A nanobody against the tail terminator

The starting design is a 119-residue nanobody that meets its target, the tail terminator, with all three CDR loops and part of its framework. All structures and outcomes described here are model predictions, and none comes from an experiment.

Target sequence: MMTIEDIKDMLYKKATAVFPGMPTYKDKHPTYKKKHVPERIVVNVLGMTNTPWSKGYANVNIFVPYDPNVNYPAPNSARLNEIQKIAEKAFFKGYFEYEGHKGTYTIDELSTEEDPETDSYFVNVRLFFKVANFKLR

Starting nanobody: EVQLVESGGGLVQAGGSLRLSCAASGFTVSSYDMGWYRQAPGKQRVVVASILRNGDKNYANSVKGRFTISRDNAKNTVYLQMNSLKPEDTAVYYCARIVLSGRGDKDSWGQGTQVTVSS

Predicted structure:
């Protein structure tokens, strides 16, 4: 049976493949000094039910620092648009396996949100996942 | 049984090119997201290129414009074309399925292929 940590590990691996070289974290990213923050990804799982199917929601949040070309806190709209297009295609419909158990995820919702604590906006990719708790052949 | 066999590595001068191959058996490469990883001595294994199930290709900034990932579905093989090689590209290169981490997925790594770029 898959655990919450197994789902995080799966999403972590997928995110690193979709955005190679972008720092990726489960649950929390590190504290950054002096508002010099990189692009980075945080994945989390909001909860899971344990029936014959494990089901739940997860987030893949891709952070982009404010537009460096202006002197006020503004979204880097071109970069956010590029990231959303990549993420939407990559996470639109996914299939995965865990020890012979098969699962899927789909995008439940996409949004762009501000994180002023880190002078960033992020693309929120909210996923609905479902995994069979029995082996499918 | 899932097997991945990397080949095509070697010694090359900076500015040169190599083409890596990853022959897969036991699964269909087009049904999975596939990645090329590299591991320099004393460093962690990192993704440098991926080709997703939908055909989209992604690259680390350090290799973008120099490396090209591709697949040949008829040969069940994934390739990495590496151009304009630099000494910092020196590493063992591995291909892998990008799958959920299961305790049974540890054997999805191949042996790797060494790439050495001399200055």
């Amino acid at each position: 049976m898959m655990t919450i940590e197994d789902i995080k590990d799966m999403l972590y691996k997928k995110a690193t493949a979709v955005f190679p070289g972008m720092p990726t974290y489960k649950d929390k990213h590190p504290t950054y000094k002096k508002k010099h923050v990189p692009e980075r990804i945080v994945v989390n799982v909001l909860g899971m039910t344990n029936t014959p199917w494990s089901k739940g929601y997860a987030n893949v949040n891709i952070f982009v620092p404010y537009d460096p070309n202006v002197n006020y806190p503004a979204p880097n709209s071109a970069r956010l648009n590029e990231i959303q297009k990549i993420a939407e295609k990559a996470f639109f419909k996914g299939y995965f396996e865990y020890e012979g158990h098969k699962g899927t995820y789909t995008i439940d919702e996409l949004s762009t949100e501000e994180d002023p604590e880190t002078d960033s906006y992020f693309v929120n990719v909210r996923l609905f996942f479902k995994v069979a708790n029995f082996k499918l052949r | 049984e899932v097997q991945l066999v990397e080949s095509g590595g070697g010694l090359v001068q900076a500015g040169g090119s190599l083409r890596l191959s990853c022959a897969a058996s036991g699964f269909t490469v087009s049904s999975y997201d596939m990645g090329w990883y590299r591991q320099a001595p004393g460093k962690q294994r990192v993704v440098v290129a991926s080709i997703l199930r939908n055909g989209d290709k992604n690259y680390a900034n350090s290799v973008k414009g120099r490396f090209t990932i591709s697949r040949d579905n008829a040969k069940n093989t994934v390739y990495l074309q590496m151009n304009s090689l630099k000494p910092e590209d020196t590493a063992v290169y591995y291909c892998a399925r990008i799958v959920l981490s299961g305790r049974g997925d540890k054997d999805s790594w191949g042996q790797g292929t060494q790439v050495t770029v001399s200055s």

Residues are numbered sequentially along each chain, not by an antibody scheme. In CDR1, Tyr32 hydrogen-bonds to target Glu97, and Asp33 pairs with target Lys14. CDR2 lies across two target helices, around Ala17 and Lys89, while framework Val47 and Ala60 rest against target Pro20. CDR3 reaches the first of these helices and target Tyr98. Each round mutates the incumbent, the best design so far.

1. N58D, in CDR2, is predicted to diminish binding sharply. Asn58 lies against target Val18 and Pro20, and with aspartate the nanobody has no reliably modelled placement. The two side chains are nearly the same shape, so the likely cost is a charge beside nonpolar groups.

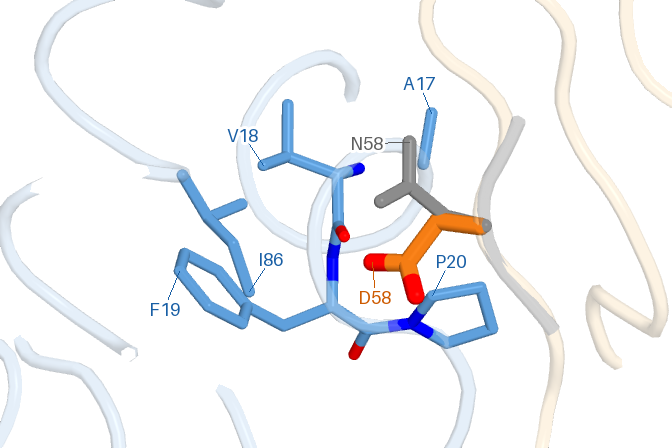
N58D laid onto the earlier pose near target Val18 and Pro20, with the old side chain gray, the new one orange and target residues blue. The close-ups each come from a single predicted structure, whose polar contacts are dashed; the text goes by what most predictions agree on, which may be fewer bonds.

2. N58V is predicted to destabilize the complex severely. Valine might seem suited to target Val18 and Pro20, yet no convincing binding mode emerges. Asparagine's shape or neutral amide may matter more here than hydrophobicity.

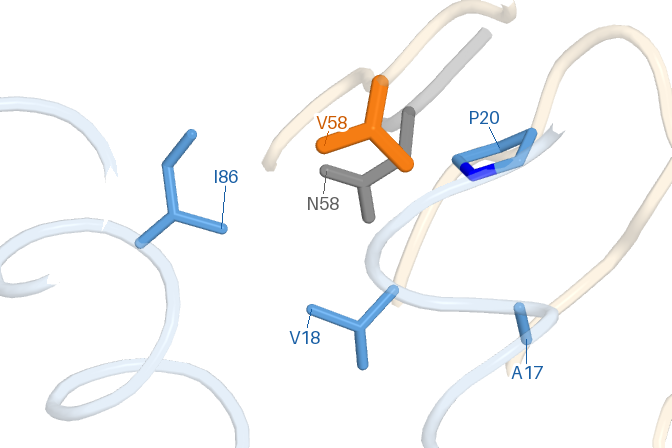
N58V beside target Ala17, Val18, Pro20 and Ile86.

3. K57I, also in CDR2, is predicted to diminish binding. Neither lysine nor isoleucine touches the target consistently, so the contacts do not explain the loss.

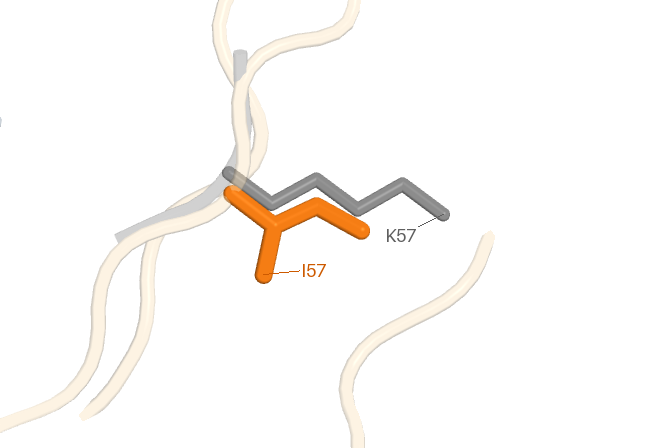
K57I, with no target residue near enough to draw.

4. The CDR3 mutation L100N is predicted to destabilize the complex. Leu100 nestles among target Met2, Asp6, Met10 and Tyr98, whereas asparagine meets only target Phe96. A small polar group is probably a poor partner for the methionines and the tyrosine ring.

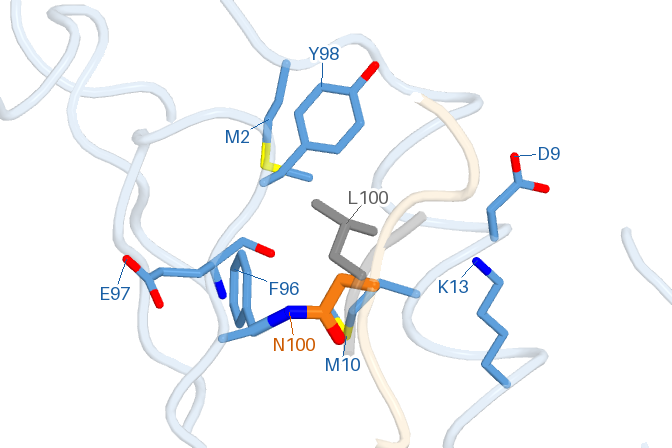
L100N among target Met2, Met10, Phe96 and Tyr98.

5. With I98D, predicted binding diminishes greatly. Ile98 of CDR3 covers target Lys13 and Ala17, and the variant cannot be placed with confidence. Despite the nearby lysine, this site appears to call for a hydrocarbon surface, which can lie along the lysine's aliphatic stem.

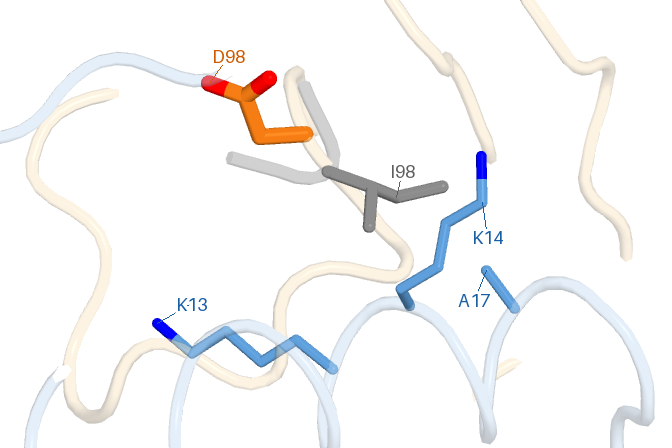
I98D laid onto the earlier pose beside target Lys13, Lys14 and Ala17.

6. N58I is predicted to destabilize the complex markedly. Isoleucine offers target Val18 and Pro20 more nonpolar surface than valine does, but the placement is again uncertain. Both residues branch close to the backbone and lack the amide, and either feature could be responsible.

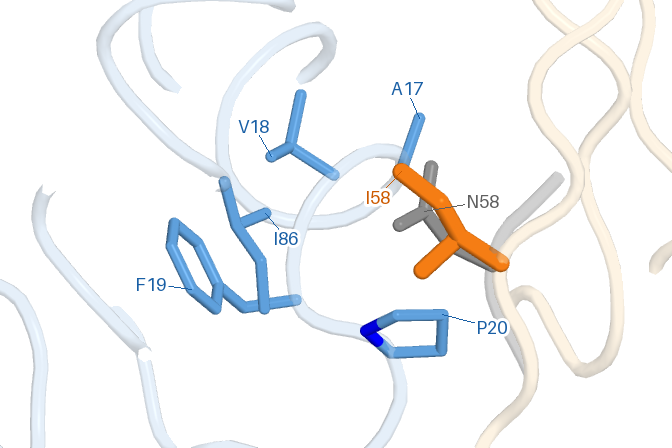
N58I near target Val18, Phe19 and Pro20.

7. L100F is predicted to boost binding, and the variant becomes the incumbent. Phenylalanine keeps leucine's contacts with target Met2, Asp6, Met10 and Tyr98 and also reaches target Asp9. Aromatic rings pack well against methionine and other rings, so the larger side chain plausibly covers this patch more fully.

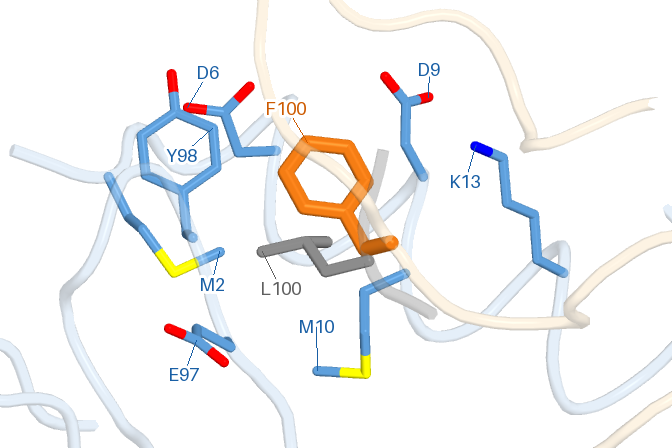
L100F among target Met2, Asp6, Asp9, Met10 and Tyr98.

8. Y59L, in CDR2, is predicted to diminish binding. Tyrosine and leucine both merely graze target Pro20, which leaves the cause unclear.

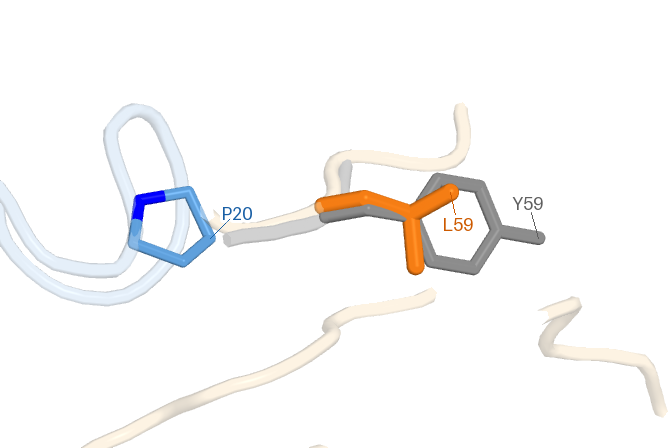
Y59L beside target Pro20.

9. G102A is predicted to destabilize the complex substantially. Gly102 of CDR3 brushes target Tyr98, while alanine has no lasting contact. So faint a contact hardly accounts for the effect, and the loop may instead need backbone angles that favor glycine.

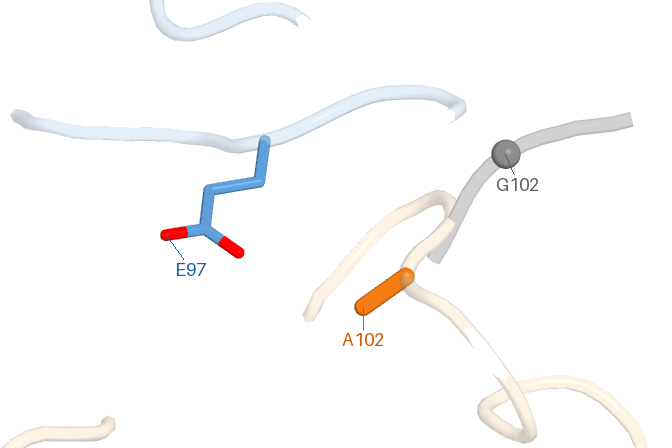
G102A near target Glu97, with the old binder laid onto the new pose.

10. For D33Y, in CDR1, the prediction is steeply diminished binding. The mutation removes the carboxylate that forms a salt bridge with target Lys14, and no dependable arrangement of the complex remains. Lost charge and added bulk could both contribute.

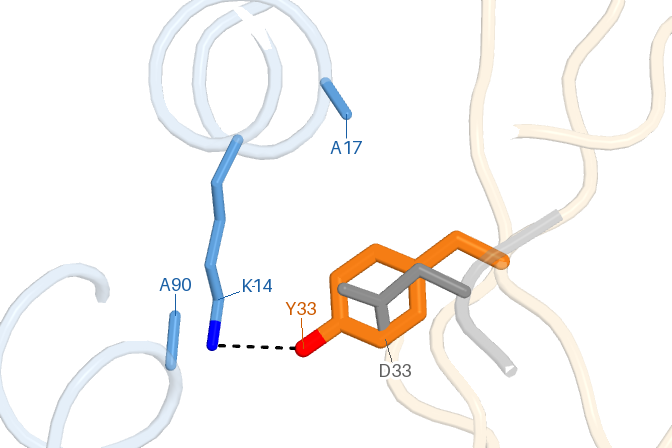
D33Y beside target Lys14, Ala17 and Ala90.

11. S101G is predicted to stabilize the complex and joins L100F in the incumbent. Ser101, hydrogen-bonded to target Lys13 in the starting design, has no steady partner once Phe100 is present. Glycine makes backbone-to-backbone hydrogen bonds with target Glu97 and Glu99. Its neighbors engage too: Val99 packs against target Met10, Gly102 forms a backbone hydrogen bond to target Lys13, and Arg103 forms a salt bridge with target Asp9. Glycine's freedom probably lets CDR3 settle along the target's strand.

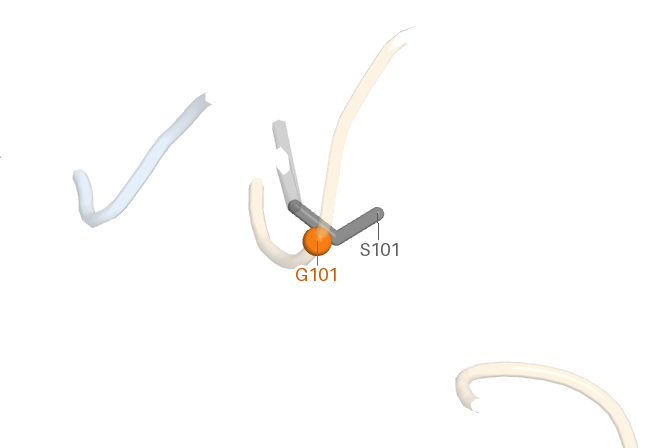
S101G, with no target residue within drawing range.

12. F100L, a return to leucine, is predicted to diminish binding sharply. Phe100 now rests on target Glu97, whereas leucine makes a backbone hydrogen bond to target Lys13. Framework Val47 gains target Thr16, but Gly101, Gly102 and Arg103 lose their bonds to target Glu99, Lys13 and Asp9, respectively. The ring seems to support the loop's new arrangement.

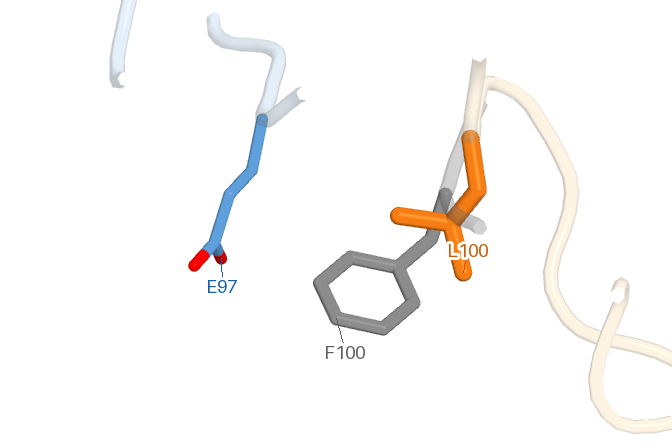
F100L beside target Glu97.

13. G101T is predicted to destabilize the complex. The backbone bonds to target Glu97 and Glu99 fade to glancing contacts. Val99 trades its packing against target Met10, Lys14 and Phe96 for a backbone bond to Lys13, and the binder's Phe100 picks up target Met2 and Met10. A side chain at position 101 apparently disfavors the strand pairing.

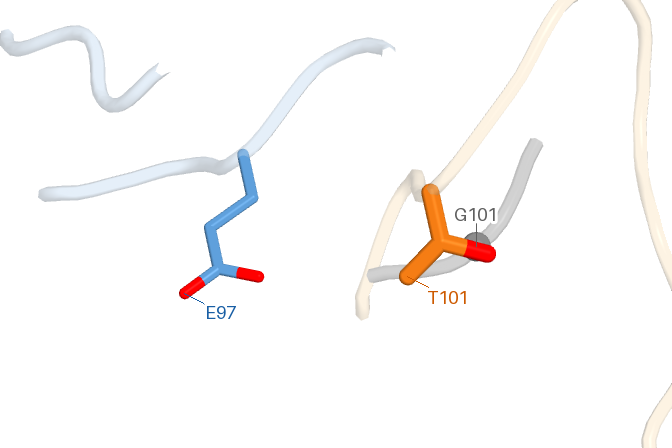
G101T next to target Glu97.

14. In CDR2, N54D is predicted to diminish binding greatly. Asn54 only skims target Lys89 in the incumbent, and aspartate makes no steady contact despite its complementary charge. Binder Asp56 and Phe100 gain packing with target Lys89 and Met10, respectively, but Val99 loses target Met10, Lys14 and Phe96. The cost may lie in this wider rearrangement.

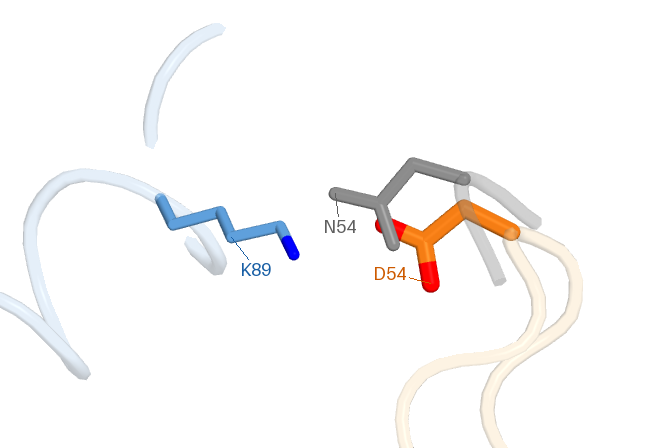
N54D beside target Lys89.

15. V99P is predicted to destabilize the complex severely. Val99 of CDR3 sits among target Met10, Lys13, Lys14 and Phe96, and the proline variant finds no trustworthy pose. Proline restricts the backbone and removes its amide hydrogen, either of which could upset a loop lying along a strand.

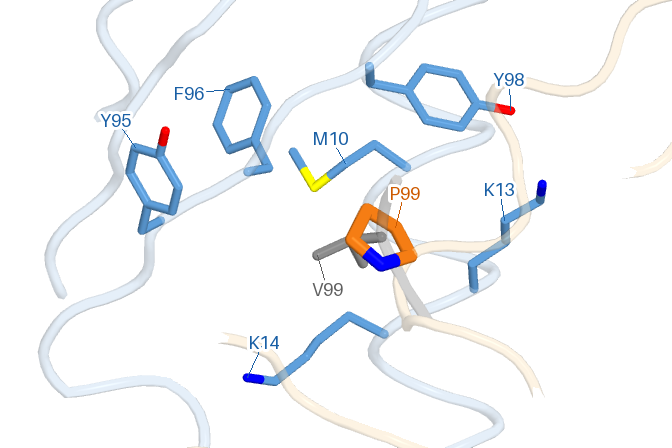
V99P laid onto the earlier pose among target Met10, Lys13, Lys14 and Phe96.

16. With G101N, binding is predicted to diminish markedly. Asparagine only grazes target Glu97, Tyr98 and Glu99, without glycine's backbone bonds. Phe100 leaves target Glu97 for Asp9 and Met10, binder Val99 loses target Met10 and Lys14, and framework Val47 gains target Thr16. As with threonine, the pairing seems to depend on having no side chain here.

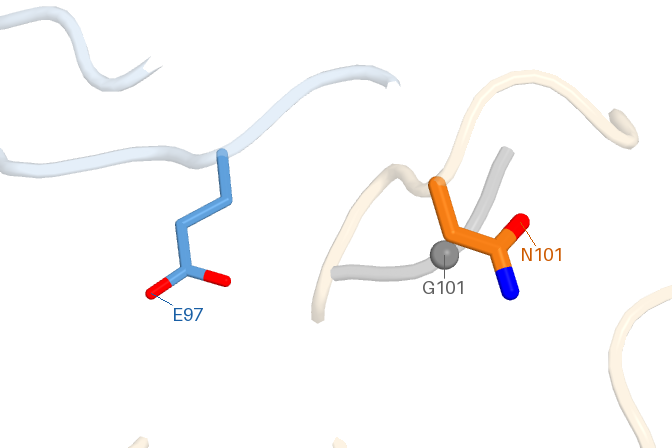
G101N near target Glu97.

17. N58W is predicted to destabilize the complex greatly. With an indole replacing the amide beside target Val18 and Pro20, the nanobody has no well-defined placement. Charged, branched and aromatic replacements all fare poorly, suggesting a close fit to asparagine's size and neutral polarity.

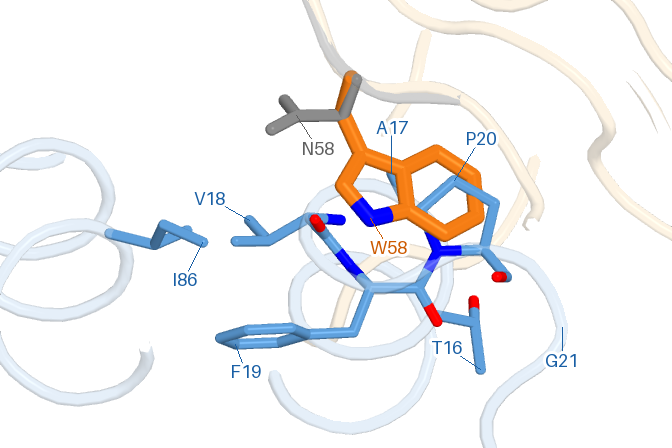
N58W laid onto the earlier pose near target Val18, Pro20 and Ile86.

18. D56L, in CDR2, is predicted to boost binding and is carried forward. Aspartate's salt bridge with target Lys89 gives way to leucine packing against target Lys89 and Ala90. Binder Tyr32 and Leu52 also gain packing with target Glu97 and Lys14, respectively. Salt bridges compete with water, so nonpolar contact with this helix may be worth more than the charge pair.

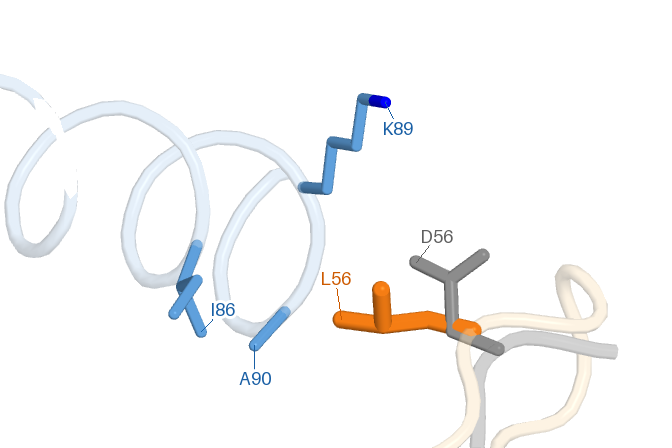
D56L beside target Ile86, Lys89 and Ala90.

The best design carries D56L/L100F/S101G. It is predicted to bind far better than the starting nanobody, and its interface is modelled with confidence.

Final nanobody: EVQLVESGGGLVQAGGSLRLSCAASGFTVSSYDMGWYRQAPGKQRVVVASILRNGLKNYANSVKGRFTISRDNAKNTVYLQMNSLKPEDTAVYYCARIVFGGRGDKDSWGQGTQVTVSS

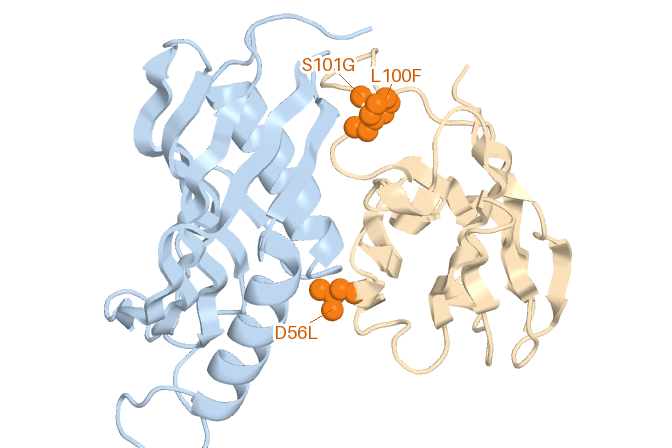
The final complex, with the target pale blue, the binder pale orange and the side chains changed by D56L/L100F/S101G as orange spheres.

Against this target, the predictions favor a CDR3 that pairs its backbone with target Glu97 and Glu99. In the binder, that means glycine at 101 and 102, phenylalanine at 100, and aliphatic Ile98 and Val99 against the target's first helix. Complementary charges accompany this packing: binder Asp33 pairs with target Lys14, Arg103 with target Asp6 and Asp9, and Asp107 with target Lys13, although the last two positions are untested. In CDR2, the predictions favor asparagine at 54 and 58 and a nonpolar leucine at 56, against target Lys89 and Ala90.

They disfavor aspartate at binder positions 54, 58 and 98, tyrosine at 33, proline at 99, a small polar residue at 100, and added side chains at 101 or 102. They also favor keeping binder Lys57 and Tyr59, although these residues have little or no contact with the target.